Student: A tryptophan sits on a strand of this target, among hydrophobic residues and glutamates. The protein is small ribosomal subunit protein bS6 from a Latescibacteria bacterium, and the binder is a nanobody, numbered sequentially rather than by an antibody scheme.

Target: MQRIYEMVVVLDPQLEDEGREAAIGRIKDLLSARGGEVLSVEHWGVRRLAYEIRKRRQGYYILFFFRADGSTIPEFERNLNMDDAVLRHLIIVSEENPTAQEAA

Starting binder: QVQLQESGGGLVQAGGSLRLSCAASGSISDILRVGWYRQAPGKQRELVAHSYGSGRTNYADSVKGRFTISRDNAKNTVYLQMNSLKPEDTAVYYCNALGFAGLNPDDAYWGQGTQVTVSS

This is the structural model for those sequences.
């Protein structure tokens, strides 16, 4: 039924903190509306892209762990593809327990 | 094409140590995640450890405190230091890399595996 997923989201690097926070909020809302839940969010910051996307050579990388029903993933990905703030995403089934604390 | 090659396996007495290496034929500095998995005969492959580009690491409960994953980006190599080995650690160990050169789900790559045998 529900599984834990890990997702990397690459955001437009020109977004300011408020814009990034809004994009994260939209992701949380999309998942919760379909019975899912974001378990953790880790900001990786600006990193170089392997190739240019929408005239960007860099992106702002965020690692998510979330819980969702696998049947909801295709629509969730469709919504991510339509979000102007999201340059790219990658979702895979997680083999981790995402409750571990990240070192600072 | 990316290729992963494991080495360092072998026969060791319980309580001993081994260090596994995974050499990659590409830059691992652009990888989302590298990891080690293991599979004992007749069992499903299980996660041992992950190392993310951010430096975040994660370990299976059965190996926490005994195993350490690390990376050397200059050598395109991922390591697994295995201490205090137990007979139940006996398995073929595989390295895995996700996101080589890009963020494509089909870019998950697997090595061929290296046998670790821990005798009692």
């Amino acid at each position: 039924m529900q599984r834990i997923y890990e997702m990397v989201v690459v955001l437009d690097p020109q977004l300011e903190d408020e814009g990034r926070e809004a994009a994260i909020g939209r992701i949380k809302d999309l998942l919760s509306a379909r019975g899912g839940e974001v378990l953790s969010v880790e900001h990786w910051g600006v990193r170089r892209l392997a190739y240019e996307i929408r005239k960007r050579r860099q992106g702002y990388y965020i690692l998510f762990f979330f819980r969702a029903d696998g049947s909801t993933i295709p629509e969730f990905e469709r919504n991510l593809n339509m979000d102007d703030a999201v340059l790219r995403h990658l979702i895979i089934v997680s083999e981790e327990n995402p409750t571990a604390q990240e070192a600072a | 094409q990316v290729q992963l090659q494991e080495s360092g396996g072998g026969l060791v007495q319980a309580g001993g140590s081994l260090r596994l290496s995974c050499a990659a034929s590409g830059s691992i500095s652009d990888i989302l995640r590298v990891g080690w998995y293991r599979q004992a005969p007749g069992k499903q492959r299980e996660l041992v450890a992950h190392s993310y580009g951010s430096g975040r690491t994660n370990y299976a409960d059965s190996v926490k405190g005994r195993f350490t994953i690390s990376r050397d980006n200059a050598k395109n190599t991922v390591y697994l230091q295995m201490n205090s080995l137990k007979p139940e650690d006996t398995a073929v160990y595989y390295c895995n890399a996700l996101g080589f050169a890009g963020l494509n789900p089909d870019d998950a790559y697997w090595g061929q595996g290296t046998q670790v045998t821990v005798s009692s």

Tutor: That is the target's Trp44. All the structures and outcomes we discuss are computed predictions, not measurements.

Student: The first step is R33Q. The binder's Arg33, in CDR1, forms a salt bridge with the target's Glu6. What is the expected outcome?

Tutor: Probably diminished binding. No reliable pose emerges, which suggests that Glu6 needs a positive partner.

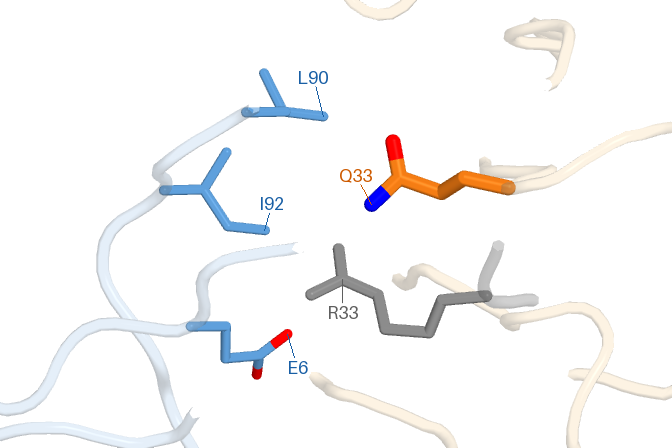
R33Q near the target's Glu6, Leu90 and Ile92, with the old side chain gray, the new one orange and target residues blue. In every panel, a dashed line is a polar contact in that particular model; the text goes by what most predictions agree on, which may be fewer bonds.

Student: The binder's Asn58, in CDR2, rests against the target's Glu96. Does N58R make the association less stable?

Tutor: Yes, it is predicted to, and the binder's placement becomes uncertain. A nearby glutamate is apparently not enough to make arginine fit.

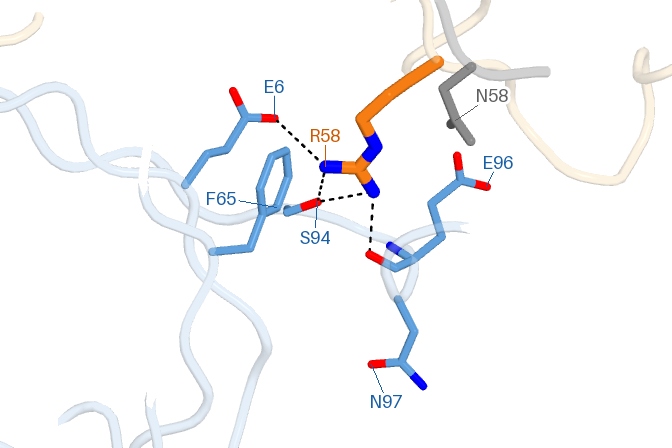
N58R with the target's Glu96 and Asn97.

Student: Arg56, also in CDR2, touches the target's Glu42 and pairs with its Glu96. Tell me if R56F compromises binding.

Tutor: Yes, predicted binding suffers, again without a dependable pose. A phenyl ring presumably cannot replace a positive charge between glutamates.

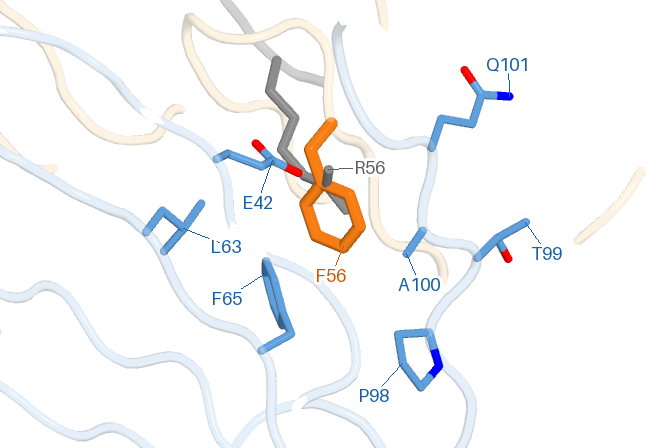
R56F with the target's Glu42, Leu63 and Phe65.

Student: CDR1's Leu32 lies against the target's Val8 and Trp44. Which direction does binding move with L32E?

Tutor: Downward, in the prediction. The model settles on no clear arrangement, perhaps because burying a carboxylate against hydrophobic side chains is costly.

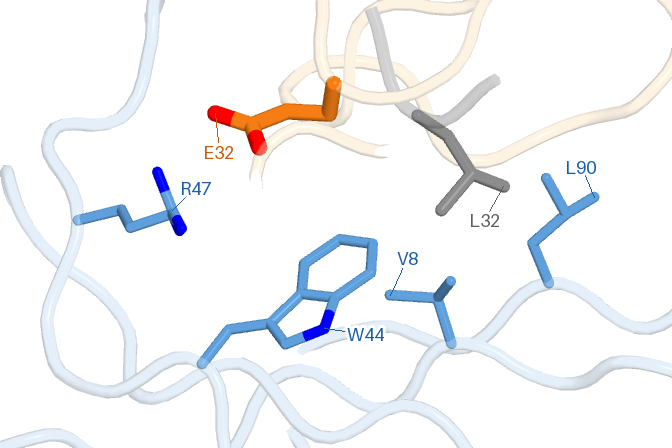
L32E with the target's Val8 and Trp44.

Student: Back to the binder's Asn58, beside the target's Glu96. What should we expect from N58Y?

Tutor: Probably much improved binding, and this becomes the current lead. Tyr58 lies along the target's Glu96, Asn97 and Ala100 and hydrogen bonds to the Asn97 backbone. The binder's Leu47 also reaches Glu96, while its Pro105 leaves Leu90. A broad ring with a polar tip seems to suit this stretch.

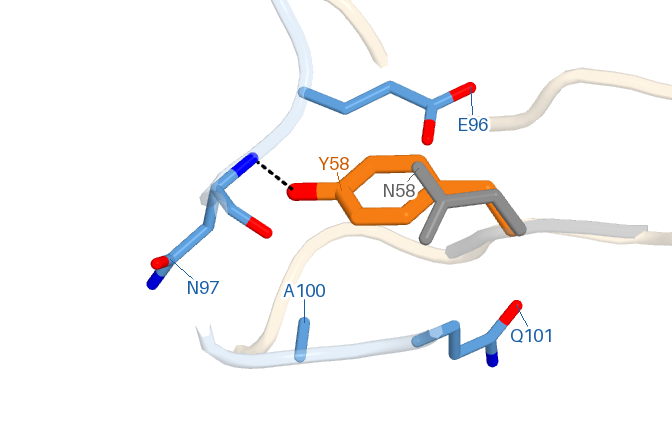
N58Y with the target's Glu96, Asn97 and Ala100.

Student: In that lead, CDR3's Leu98 contacts the target's Leu90 and Ile92. Does L98E destabilize the complex?

Tutor: Yes, the modelled association is far less stable. Glu98 finds no lasting partner, and the binder's Phe100 loses the target's Val10, Arg88 and His89. The charge likely spoils a hydrophobic contact that helps position CDR3.

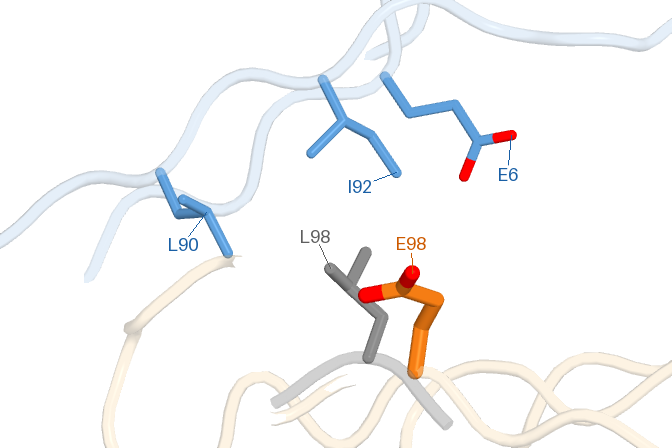
L98E with the target's Glu6, Leu90 and Ile92.

Student: The binder's Leu32 now touches the target's Tyr61 as well as Val8 and Trp44. Tell me if L32K compromises binding.

Tutor: Yes, severely, by the prediction. Lys32 keeps Val8 and Trp44 and gains a salt bridge to Glu6, but it loses Tyr61, and the binder's Phe100 again leaves Val10, Arg88 and His89. The ion pair apparently cannot repay the disturbed packing.

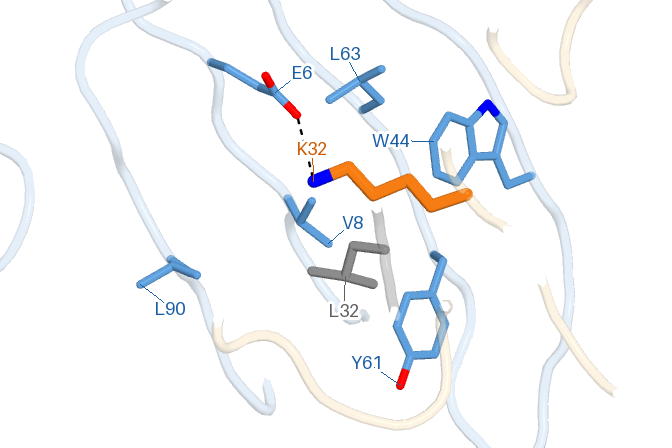
L32K with the target's Glu6, Val8, Trp44 and Tyr61.

Student: Asn104 in CDR3 has no persistent contact with the target. Which way does binding move with N104Q?

Tutor: It is predicted to fall. Gln104 makes no lasting contact either, while the binder's Tyr52 trades the target's Trp44 for Phe65. These contacts offer no clear explanation.

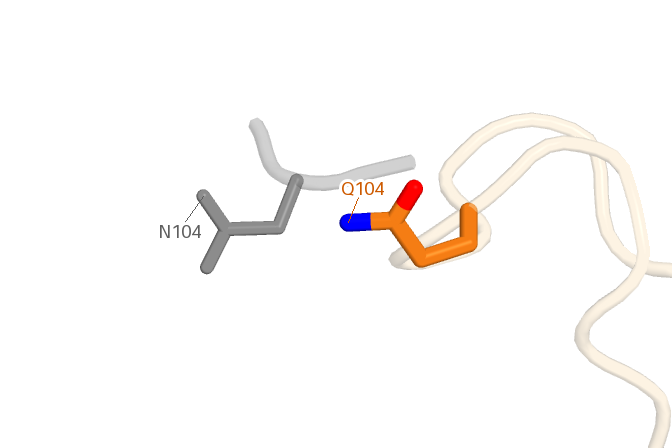
N104Q, with the old binder laid onto the new pose and no target residue close enough to draw.

Student: Its neighbor Leu103 only grazes the target's Tyr51 and Arg88. What is the expected outcome of L103N?

Tutor: Probably unchanged binding, so the lead keeps leucine. Asn103 just brushes Arg88, and there seems to be little to lose here.

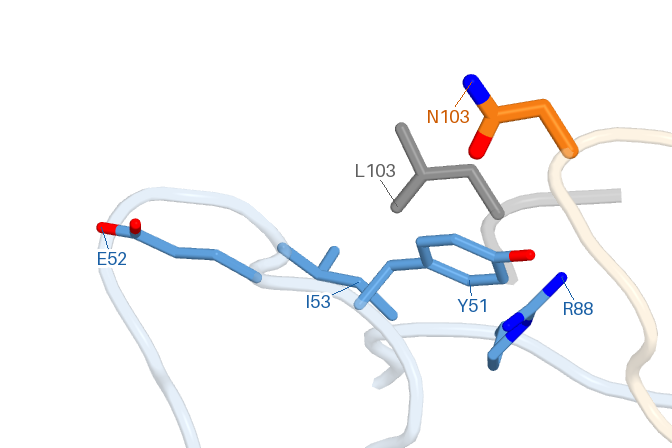
L103N with the target's Tyr51 and Arg88.

Student: Ile31 in CDR1 makes only glancing contact with the target's Arg47. Does I31Q make the association less stable?

Tutor: Yes, computed stability drops. Gln31 sits more firmly against Arg47, but the binder's Phe100 shifts from the target's Val10, Arg88 and His89 to Trp44. That rearrangement may outweigh the local gain.

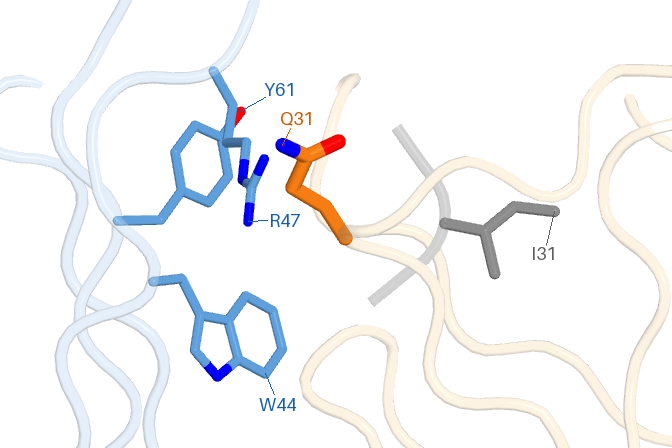
I31Q with the target's Trp44, Arg47 and Tyr61, the old binder laid onto the new pose.

Student: Take the binder's Leu98 again, on the target's Leu90 and Ile92. Tell me if L98R compromises binding.

Tutor: It does in the model, though less than glutamate. Arg98 retains Ile92 but loses Leu90. With either charge faring worse, this spot appears to prefer a nonpolar side chain.

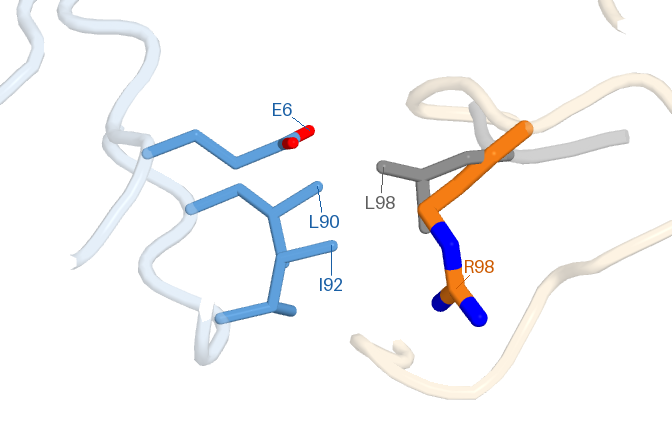
L98R with the target's Glu6, Leu90 and Ile92.

Student: CDR3's Phe100 nestles among the target's Val8, Val10, Tyr61, Arg88, His89 and Leu90. Where does binding go with F100W?

Tutor: Nowhere much; the prediction stays about flat, and phenylalanine remains. Trp100 touches the same residues, so the site seems to accept a larger ring without rewarding it.

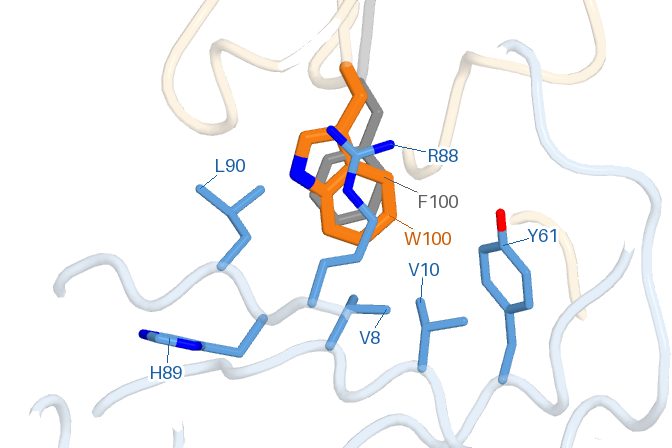
F100W with the target's Val8, Val10, Tyr61, Arg88, His89 and Leu90.

Student: What outcome is expected from L32R, replacing the binder's leucine on the target's Val8, Trp44 and Tyr61?

Tutor: Probably greatly diminished binding. Arg32 pairs with Glu6 and keeps Val8, but abandons Trp44 and Tyr61. The binder's Tyr52 and Ser54 also lose Trp44. Every charged replacement here falls short, pointing to a need for hydrophobic packing.

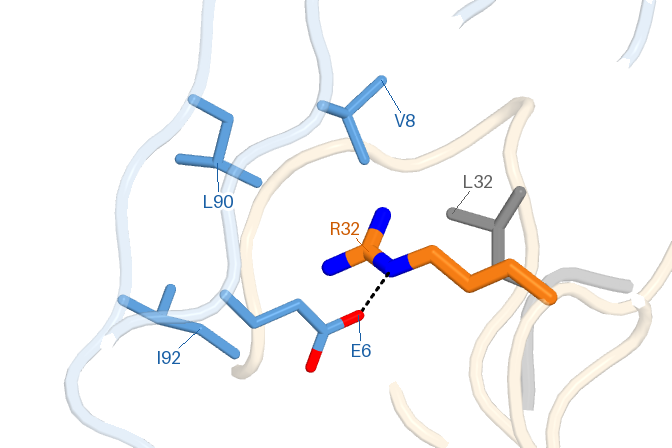
L32R with the target's Glu6 and Val8, the old binder laid onto the new pose.

Student: The binder's Tyr58 covers the target's Glu96, Asn97 and Ala100, with a hydrogen bond to the Asn97 backbone. Does Y58L loosen the association?

Tutor: Yes, predicted stability falls sharply, and no trustworthy pose remains. Hydrophobicity alone seems insufficient, though we cannot separate the value of the ring from that of its hydroxyl.

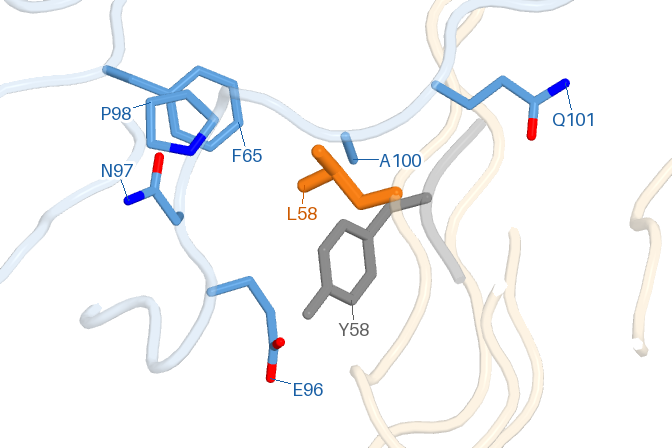
Y58L with the target's Glu96, Asn97 and Ala100.

Student: Return to the binder's Phe100, amid the target's Val8, Val10, Tyr61 and Arg88 to Leu90. Tell me if F100M compromises binding.

Tutor: Yes, it is expected to. Met100 keeps most of those partners and adds a hydrogen bond from its backbone to Arg88, but loses Tyr61. Since tryptophan is tolerated, an aromatic ring probably fills this space better than a flexible chain.

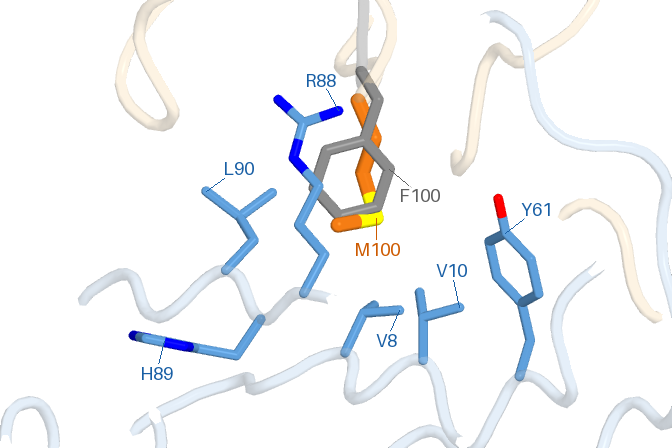
F100M with the target's Val10, Tyr61, Arg88 and Leu90.

Student: CDR2's Tyr52 touches the target's Glu6, Trp44, Leu63 and Glu96, and hydrogen bonds to Glu96. Which direction does binding move with Y52W?

Tutor: Upward, by the prediction, making this the current lead. Trp52 keeps the hydrogen bond and the packing on Glu6, Trp44 and Leu63, and adds Phe65. The binder's Arg56 switches its salt bridge from Glu96 to Glu42. The indole likely spans more hydrophobic surface while still offering a hydrogen bond donor.

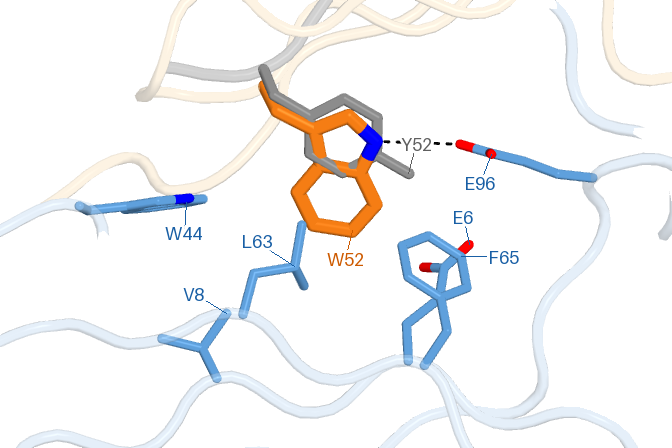
Y52W with the target's Trp44, Leu63, Phe65 and Glu96.

Student: Nearby, the binder's Ser54 hydrogen bonds to the target's Glu42 and leans on Trp44. What is the expected outcome of S54Q?

Tutor: Probably much weaker binding. Gln54 still touches Trp44 but loses the hydrogen bond, and its longer side chain may crowd this part of CDR2.

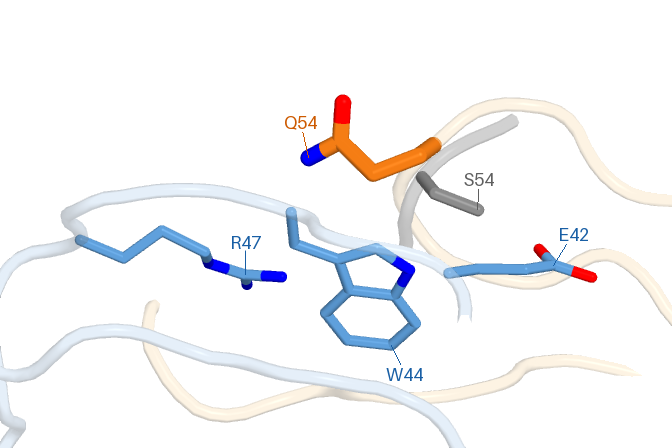
S54Q with the target's Glu42, Trp44 and Arg47.

Student: Does S54G, replacing that same serine on the target's Glu42 and Trp44, make the association less stable?

Tutor: No, it is predicted to become more stable, and this becomes the current lead. Gly54 also lacks the hydrogen bond and scarcely meets Trp44, so losing that bond cannot alone explain glutamine's result. The contacts don't account for the gain; extra room or backbone freedom might.

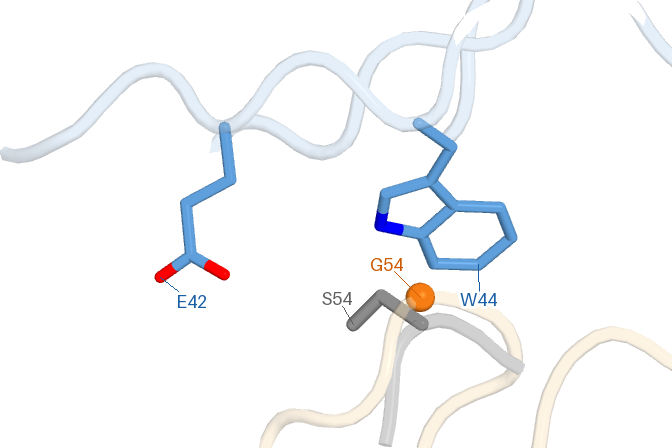
S54G with the target's Glu42 and Trp44.

Student: Which design comes out best overall?

Tutor: The one carrying N58Y+Y52W+S54G, all substitutions in CDR2. Its predicted binding is far better than the starting design's, and its interface is modelled with confidence.

Final binder: QVQLQESGGGLVQAGGSLRLSCAASGSISDILRVGWYRQAPGKQRELVAHSWGGGRTYYADSVKGRFTISRDNAKNTVYLQMNSLKPEDTAVYYCNALGFAGLNPDDAYWGQGTQVTVSS

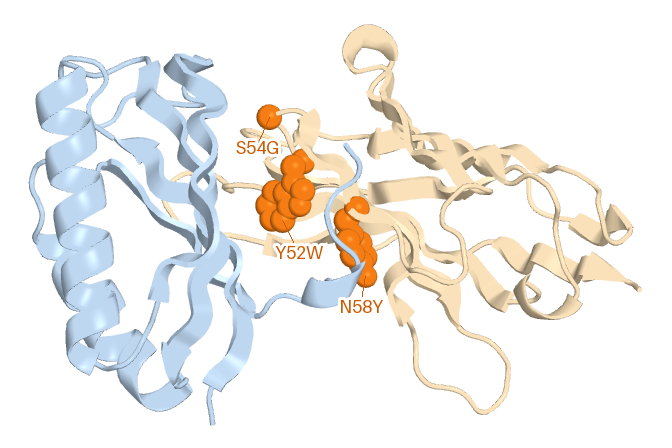
The whole final complex, with the target pale blue, the binder pale orange and the side chains that differ from the start as orange spheres.

Student: So what does this target want from a binder?

Tutor: The predictions favor nonpolar packing on its strands: leucine at binder position 32 against Val8, Trp44 and Tyr61, leucine at 98 against Leu90, and an aromatic ring at 100 near Val10 and His89. Tryptophan at 52 links the patch of Trp44, Leu63 and Phe65 to Glu96, tyrosine at 58 follows Glu96, Asn97 and Ala100, and position 54 does best with glycine.

They also favor keeping the binder's Arg33 and Arg56 opposite the target's Glu6 and Glu42. The binder's Tyr37 and His50 hydrogen bond to Glu95 and Glu96, though neither is varied here.

They argue against charges at 32 or 98, even when a salt bridge forms, against arginine or leucine at 58, and against a long side chain at 54. Positions with little direct contact need care too: asparagine is tolerated at 103, but glutamine at 31 or 104 lowers predicted binding.